# Mutating a minibinder against a DUF2489 domain-containing protein

The target is a DUF2489 domain-containing protein from Methylovulum psychrotolerans.

Target sequence: MANEQEMSATRQRVASVAQAMLSGELAFLEGVFELAELSHDPALARHDAGLRLFVVMASELDGLPIGPARQYWSKAALLRHQPSIEAATVWARGLSAEALRNLVARFGGNGVCGLDDG

Starting binder sequence: SLREKIERVERKAEELGSSPGIVRSLEKKKRIILEFADEDPEEYRGAFEAADKVLSSIERRIEEAAQ

The two are predicted to dock like this:
């Protein structure tokens, strides 16, 4: 049994989530919470500067109805919070786009091999 | 610095008698921020910017709750 498989799977998951946030396949703020949760995974050997951003972001967003929890909120409450969710999304995108690209590059490189080692 | 801002916000919470819920929220955010507060601000630029907003947001909560 290899800890390397668990670490590789966690790194692939980080890259997958980051890519899905960039492409729009995953709702952006749901991706923020997913990356924040992954940052605590013991399979990651050390905390990471890029992932720290999402831990902090998640702490700012923890009062908003984001993700599956939305199903337990009244329609009136969801409508009342929608402007805050939209503003939070603008803020989070503006702050994290470079970090997301860096995560994809750093954690997503176990597919096609490039031989360009300068 | 983030440390100085944390201390300022903590002092305000104490002076204004913030609720236990607000105090617990501030302590949670402090623990998260202190994990990187002494790191290179350029390397952690996004985290530093987000931390500043988080601290400003809870400072506003402290002020509003005291009104």
């Amino acid at each position: 049994m290899a800890n390397e498989q668990e670490m590789s799977a966690t790194r692939q998951r980080v890259a997958s989530v980051a890519q899905a946030m960039l492409s729009g396949e995953l709702a952006f703020l749901e991706g923020v919470f997913e990356l924040a949760e992954l940052s605590h995974d013991p399979a990651l050997a050390r905390h990471d500067a890029g992932l720290r951003l999402f831990v902090v972001m998640a702490s700012e967003l923890d009062g908003l109805p984001i993700g599956p929890a939305r199903q337990y909120w009244s329609k009136a409450a969801l409508l009342r919070h929608q402007p805050s969710i939209e503003a939070a999304t603008v803020w989070a995108r503006g702050l994290s786009a470079e970090a997301l690209r860096n995560l994809v590059a750093r954690f997503g490189g176990n597919g096609v091999c490039g031989l360009d080692d300068g | 610095s983030l440390r100085e801002k944390i201390e300022r916000v903590e002092r305000k919470a104490e002076e204004l008698g913030s609720s236990p819920g607000i105090v617990r929220s501030l302590e949670k955010k402090k623990r998260i921020i202190l994990e990187f507060a002494d790191e290179d601000p350029e390397e952690y630029r996004g985290a530093f910017e987000a931390a500043d907003k988080v601290l400003s947001s809870i400072e506003r909560r402290i002020e509003e709750a005291a009104q």

All structures and binding effects described here are computed, so however plausible they seem, none has been measured.

## Trial 1

What does changing I to V at position 32, in the binder's second helix, do to predicted binding?

Result: Predicted binding is essentially unchanged, and the parent sequence stays. Like the original side chain, the smaller V32 rests against target V55 and V56, so this hydrophobic patch seems to accept either. Elsewhere, the salt bridge and packing with target E60 pass from binder K53 to K29. Binder K53 picks up target L95, while binder A50 loses target W91.

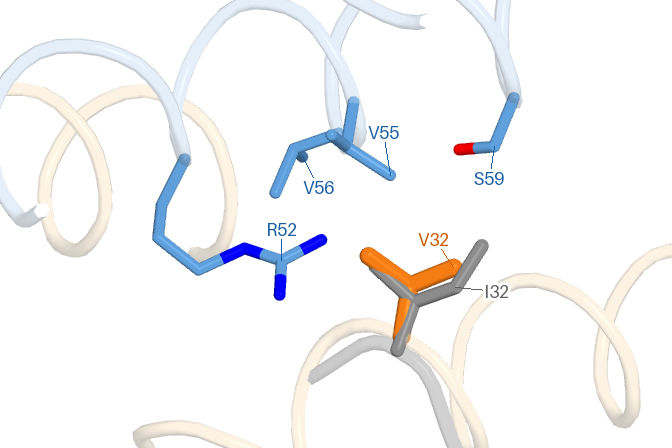
I to V at position 32 is shown near target R52, V55, V56 and S59, with the old side chain gray, the new one orange and target residues blue. Here and below, any dashes link polar atoms that lie close in one sampled model; the text follows the consensus of the predictions, so the two can differ.

## Trial 2

How does the binder fare with G to D at position 46, in its third helix?

Result: The mutation brings a predicted gain and joins the parent sequence. G46 only grazes target L53 and L95, whereas D46 packs against both. Binder K29 also gains a salt bridge to target D62. A side chain here probably fills space that glycine leaves empty, and it may steady the helix too.

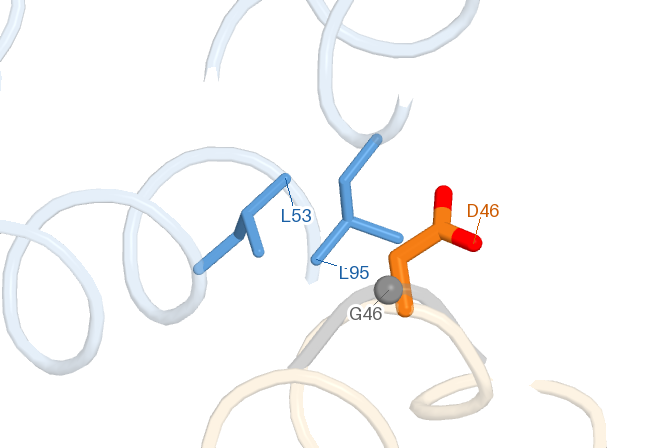
G to D at position 46 is shown with target L53 and L95.

## Trial 3

What follows from K to R at position 28, in the second helix?

Result: There is no appreciable predicted change, so K28 is kept. Its salt bridge to target D62 dwindles to a glancing contact with R28, while binder K29 adds a hydrogen bond to target S59. The bridge from position 28 appears dispensable, perhaps because K29 also pairs with D62.

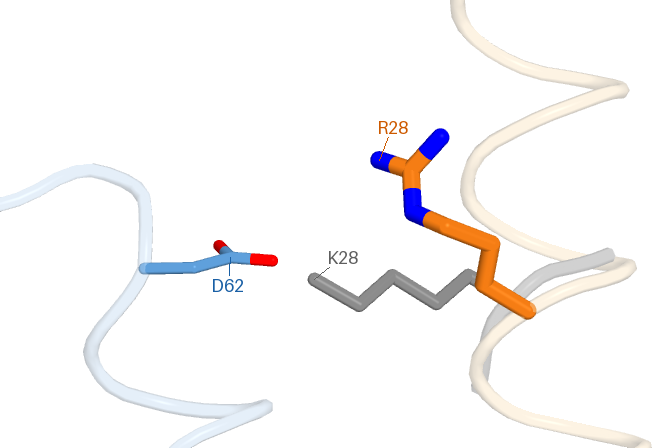
K to R at position 28 is shown with target D62.

## Trial 4

What is the effect of V to E at position 54, in the third helix?

Result: The predicted loss is large, and the mutation is dropped. V54 packs against target E60, but the E54 variant cannot be placed on the target with confidence. Repulsion between the glutamates is one possible cause, and the removal of a compact nonpolar side chain is another.

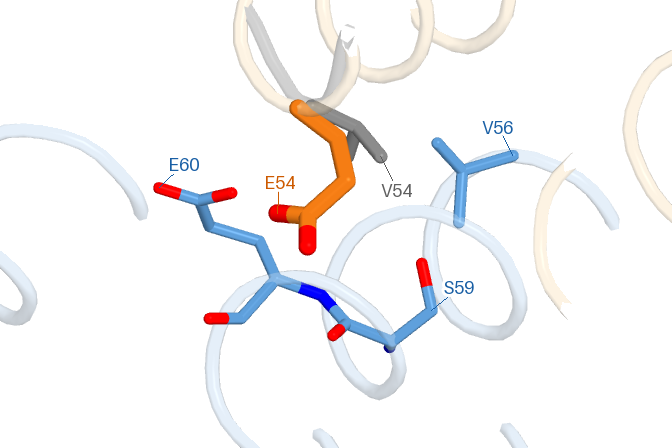
V to E at position 54 is shown near target V56, S59 and E60, with the variant laid onto the parent's pose.

## Trial 5

How does F to I at position 36, in the second helix, compare with the parent sequence?

Result: It gives a predicted gain and is carried forward alongside D46. F36 lies against target R52 and V56, while I36 keeps only R52. Binder A47 meanwhile packs against target L53, as it does in the starting design. A smaller side chain that is still hydrophobic may let the helices settle more closely, although the contacts do not establish this.

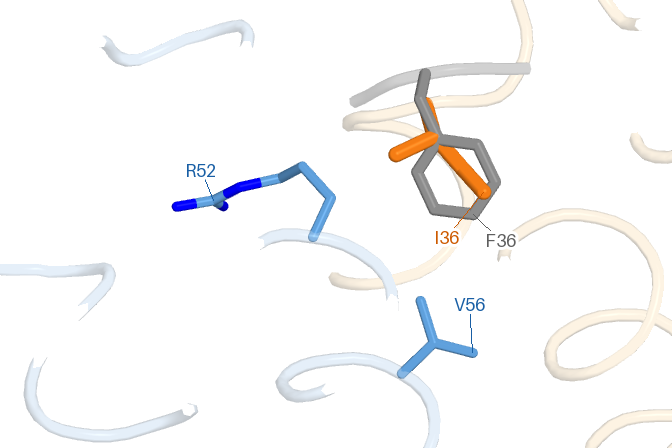
F to I at position 36 is shown with target R52 and V56.

## Trial 6

What happens with Y to W at position 44, in the third helix?

Result: A large predicted loss leaves the parent sequence in place. Y44 packs against target A49 and R52 and hydrogen-bonds to the backbone of H47, in a target loop. W44 keeps that packing and extends it to H47 and D48, and binder K53 forms a salt bridge to target E60. The backbone hydrogen bond is gone, however, which suggests that the tyrosine hydroxyl and the fit of its ring matter more than extra contact.

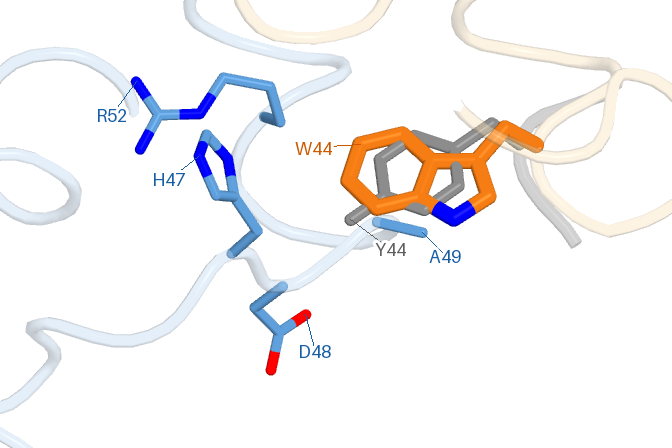
Y to W at position 44 is shown with target H47, D48, A49 and R52.

## Trial 7

How does A to V at position 51, in the third helix, affect the complex?

Result: The variant suffers a large predicted loss and is set aside. A51 scarcely reaches target V56, whereas V51 packs against target L53 in a shifted pose. Binder Y44 loses its hydrogen bond to target H47 and its packing on R52. Binder K29 gives up the backbone of target S59 for a different hydrogen bond to that residue, plus packing and a salt bridge with E60. The branched side chain probably needs more room than the original pose allows.

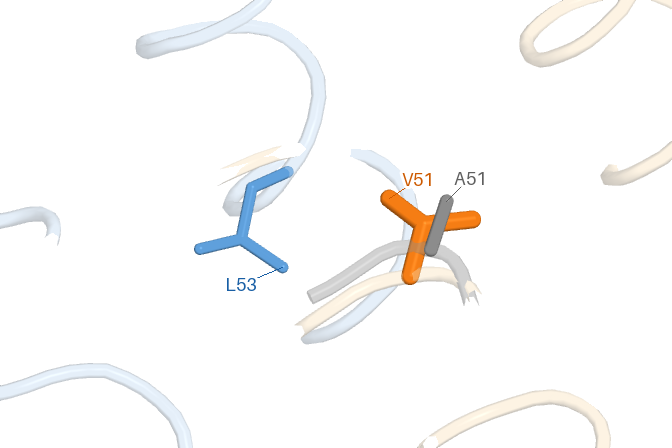
A to V at position 51 is shown with target L53, with the parent binder laid onto the new pose.

## Trial 8

What comes of I to E at position 36, in the second helix?

Result: The predicted loss is severe, and I36 stays. Isoleucine packs against target R52, but no reliable binding arrangement emerges with E36. Although glutamate could in principle pair with arginine, both F and I are accommodated here, so the site seems to call for a nonpolar side chain.

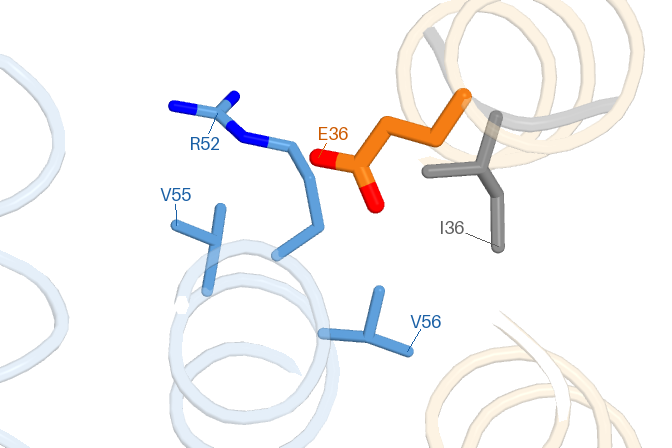
I to E at position 36 is shown near target R52, V55 and V56, with the variant laid onto the parent's pose.

## Trial 9

What does D to V at position 46, in the third helix, do?

Result: It causes a large predicted loss and is not adopted. D46 packs against target L53 and L95, with its charge close to the like charge of target E98. Valine might seem a natural partner for leucines, yet the variant has no dependable pose. Because even glycine allows a modelled complex, shape is a likely problem: valine branches right beside the backbone and may crowd the site.

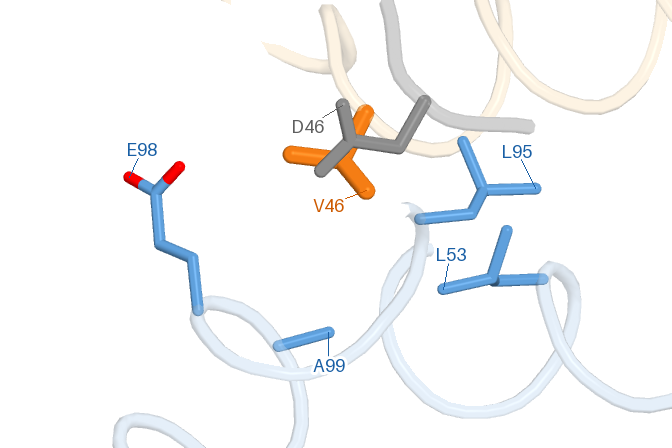
D to V at position 46 is shown near target L53, L95, E98 and A99.

## Trial 10

How does the design respond to E to T at position 39, in the loop between the second and third helices?

Result: The response is a large predicted loss, so E39 remains. E39 hydrogen-bonds to target H47, while the shorter T39 packs against target A49 and the pose moves. Binder I36 leaves target R52, and binder Y44 loses its bond to the H47 backbone. Binder K29 trades its bond to the backbone of target S59 for another hydrogen bond to S59 and packing on V56 and S59. The long glutamate may help hold the binder in register.

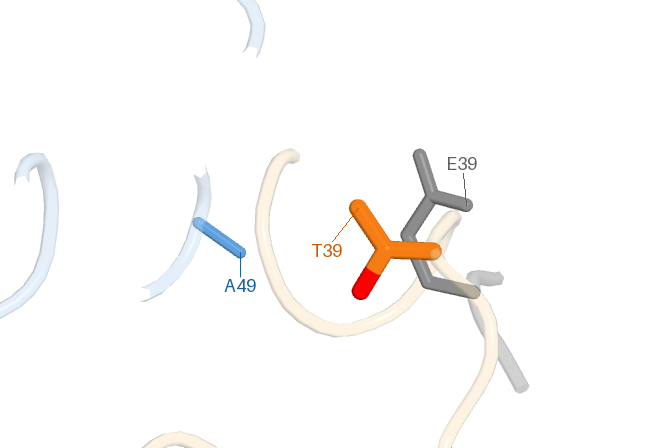
E to T at position 39 is shown with target A49, with the parent binder laid onto the new pose.

## Trial 11

What is the outcome of V to N at position 54, in the third helix?

Result: This is a large predicted loss, and the parent sequence is retained. V54 sits against target E60, whereas the N54 variant yields no trustworthy placement. Asparagine is uncharged, so repulsion cannot explain both this outcome and that of E54. The shared problem is more likely a polar group where nonpolar packing is needed.

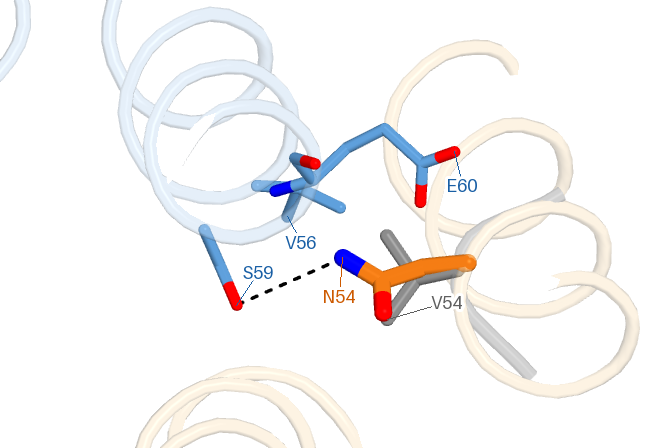
V to N at position 54 is shown near target V56, S59 and E60.

## Trial 12

What happens after K to T at position 29, in the second helix?

Result: The model predicts a large loss, and K29 is kept. Lysine hydrogen-bonds to the backbone of target S59 and forms a salt bridge with target D62. With T29, the position of the binder becomes uncertain. Threonine lacks both the reach and the positive charge that presumably secure this end of the interface.

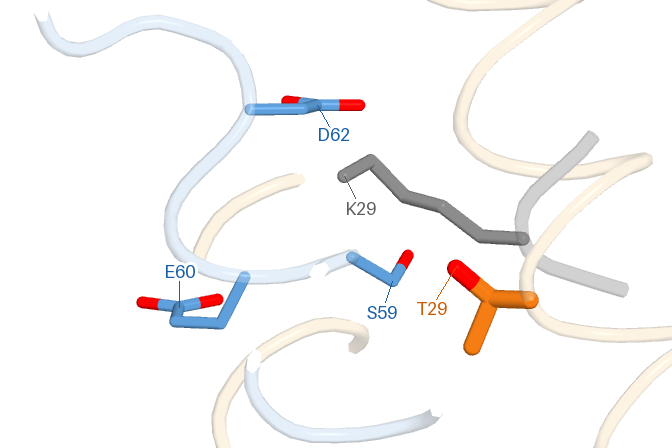
K to T at position 29 is shown near target S59, E60 and D62, with the variant laid onto the parent's pose.

## Trial 13

How does E to D at loop position 39 turn out?

Result: A clear predicted loss, milder than with T39, keeps it out of the parent sequence. The hydrogen bond from E39 to target H47 disappears, and D39 makes no lasting contact with the target. Binder D46 is no longer close to target E98, but any relief is evidently insufficient. Since the charge is preserved and both shorter replacements lose the bond, length appears to matter here.

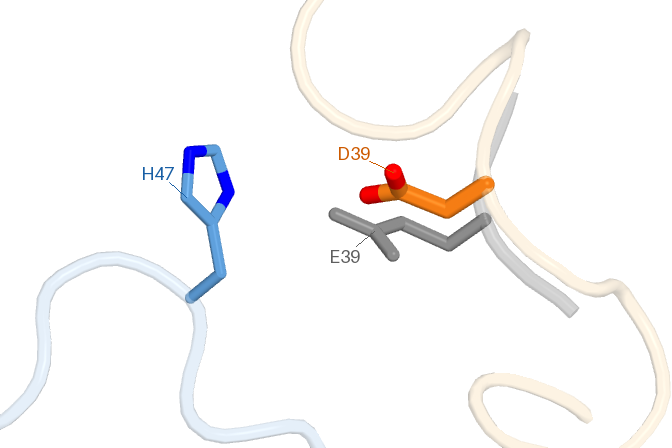
E to D at position 39 is shown with target H47.

## Trial 14

What is the effect of K to H at position 28, in the second helix?

Result: Predicted binding holds about level, and the parent sequence is unaltered. In the current parent, K28 only brushes target D62, and H28 has no persistent target contact. The similar showing of K, R and H suggests that this position contributes little.

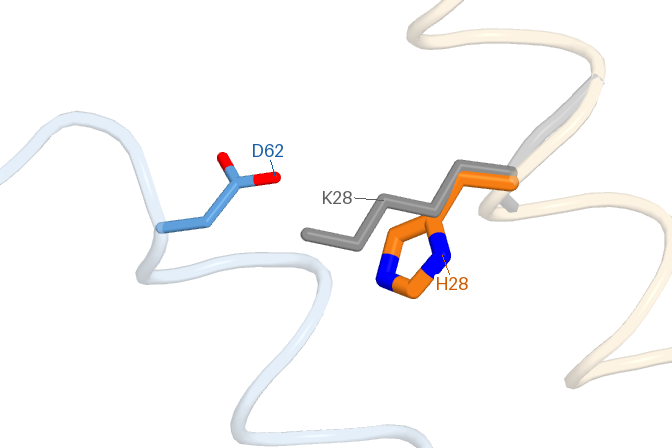
K to H at position 28 is shown with target D62.

## Trial 15

What does E to Q at position 35, in the second helix, mean for the design?

Result: It means a large predicted loss, and the mutation is discarded. E35 forms a salt bridge with target R52, which Q35 hardly contacts. Glutamine has nearly the same size and shape as glutamate, so the negative charge is probably what counts.

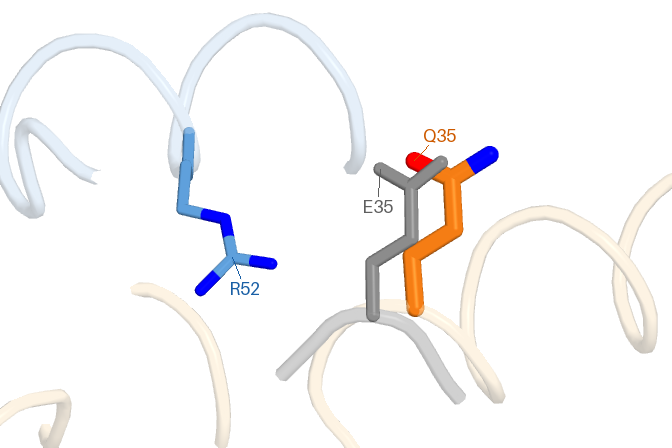
E to Q at position 35 is shown with target R52.

## Trial 16

How does the binder do with D to N at position 46, in the third helix?

Result: The prediction is about even, so D46 stays. N46 preserves the packing against target L53 and L95, removes the like charge near target E98 and adds a hydrogen bond to the L95 backbone, without evident benefit. Together with the G and V variants, this suggests that the shape shared by D and N matters more than charge.

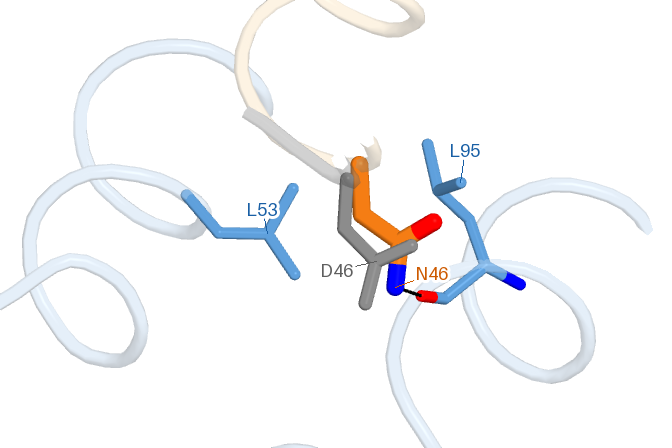
D to N at position 46 is shown with target L53 and L95.

## Trial 17

What follows from A to G at position 47, in the third helix?

Result: A large predicted loss follows, and A47 is retained. Its methyl group packs against target L53, a contact that G47 cannot maintain. Binder Y44 also loses its packing on target R52, and binder A50 loses target W91, although binder E39 gains a salt bridge to R52. Glycine probably leaves a gap and may loosen the helix.

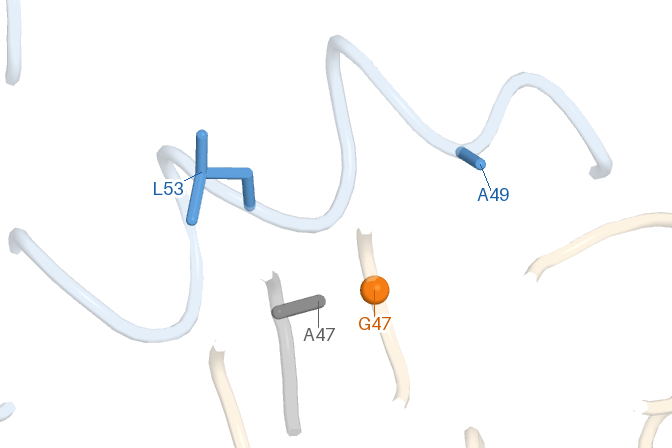
A to G at position 47 is shown with target A49 and L53.

## Trial 18

What happens with A to F at position 50, in the third helix?

Result: The predicted loss is large, and the parent sequence stands. A50 fits against target V56 and W91, but the F50 variant finds no convincing pose. The ring is likely too bulky for a space that suits a methyl group.

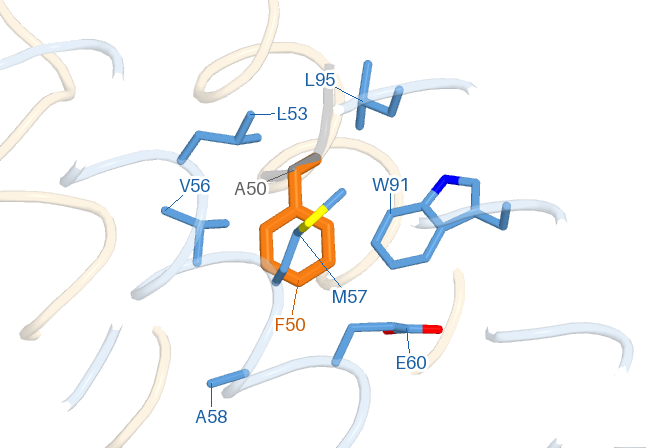
A to F at position 50 is shown near target L53, V56, E60, W91 and L95, with the variant laid onto the parent's pose.

## The final design

The best design carries G to D at position 46 and F to I at position 36. It shows a large predicted gain over the start, and its interface is modelled with confidence.

Final binder sequence: SLREKIERVERKAEELGSSPGIVRSLEKKKRIILEIADEDPEEYRDAFEAADKVLSSIERRIEEAAQ

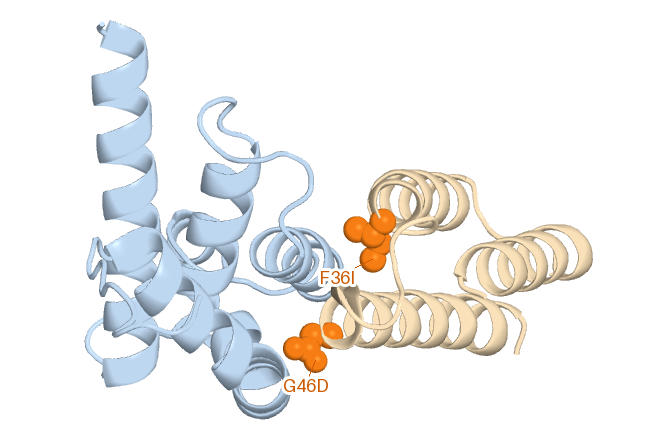
The final complex is shown with the target pale blue, the binder pale orange and the side chains that differ from the start as orange spheres.

## What this target wants from a binder

The predictions favor well-placed polar anchors. These are a long positive side chain at binder position 29 for target S59 and D62, and a negative one at 35 for target R52. At the target's H47 loop, they favor the reach of binder E39 and the hydrogen-bonding ring of binder Y44.

Between the anchors, the predictions favor modest nonpolar side chains. The binder does best with I or V at 32 against target V55 and V56, I at 36 against target R52, and V at 54 against target E60. Alanine suits binder positions 47, 50 and 51, near target L53, V56 and W91. Binder position 46 takes D or N against target L53 and L95, while position 28 accepts K, R or H. Binder E49, K53 and S57 also contact the target but are untested.

The changes to avoid, on these predictions, are added bulk at binder positions 44, 50 and 51, glycine at 47, valine at 46, and polar side chains at 36 or 54. Shortening the side chain at 29 or 39, or removing the charge at 35, is also disfavored.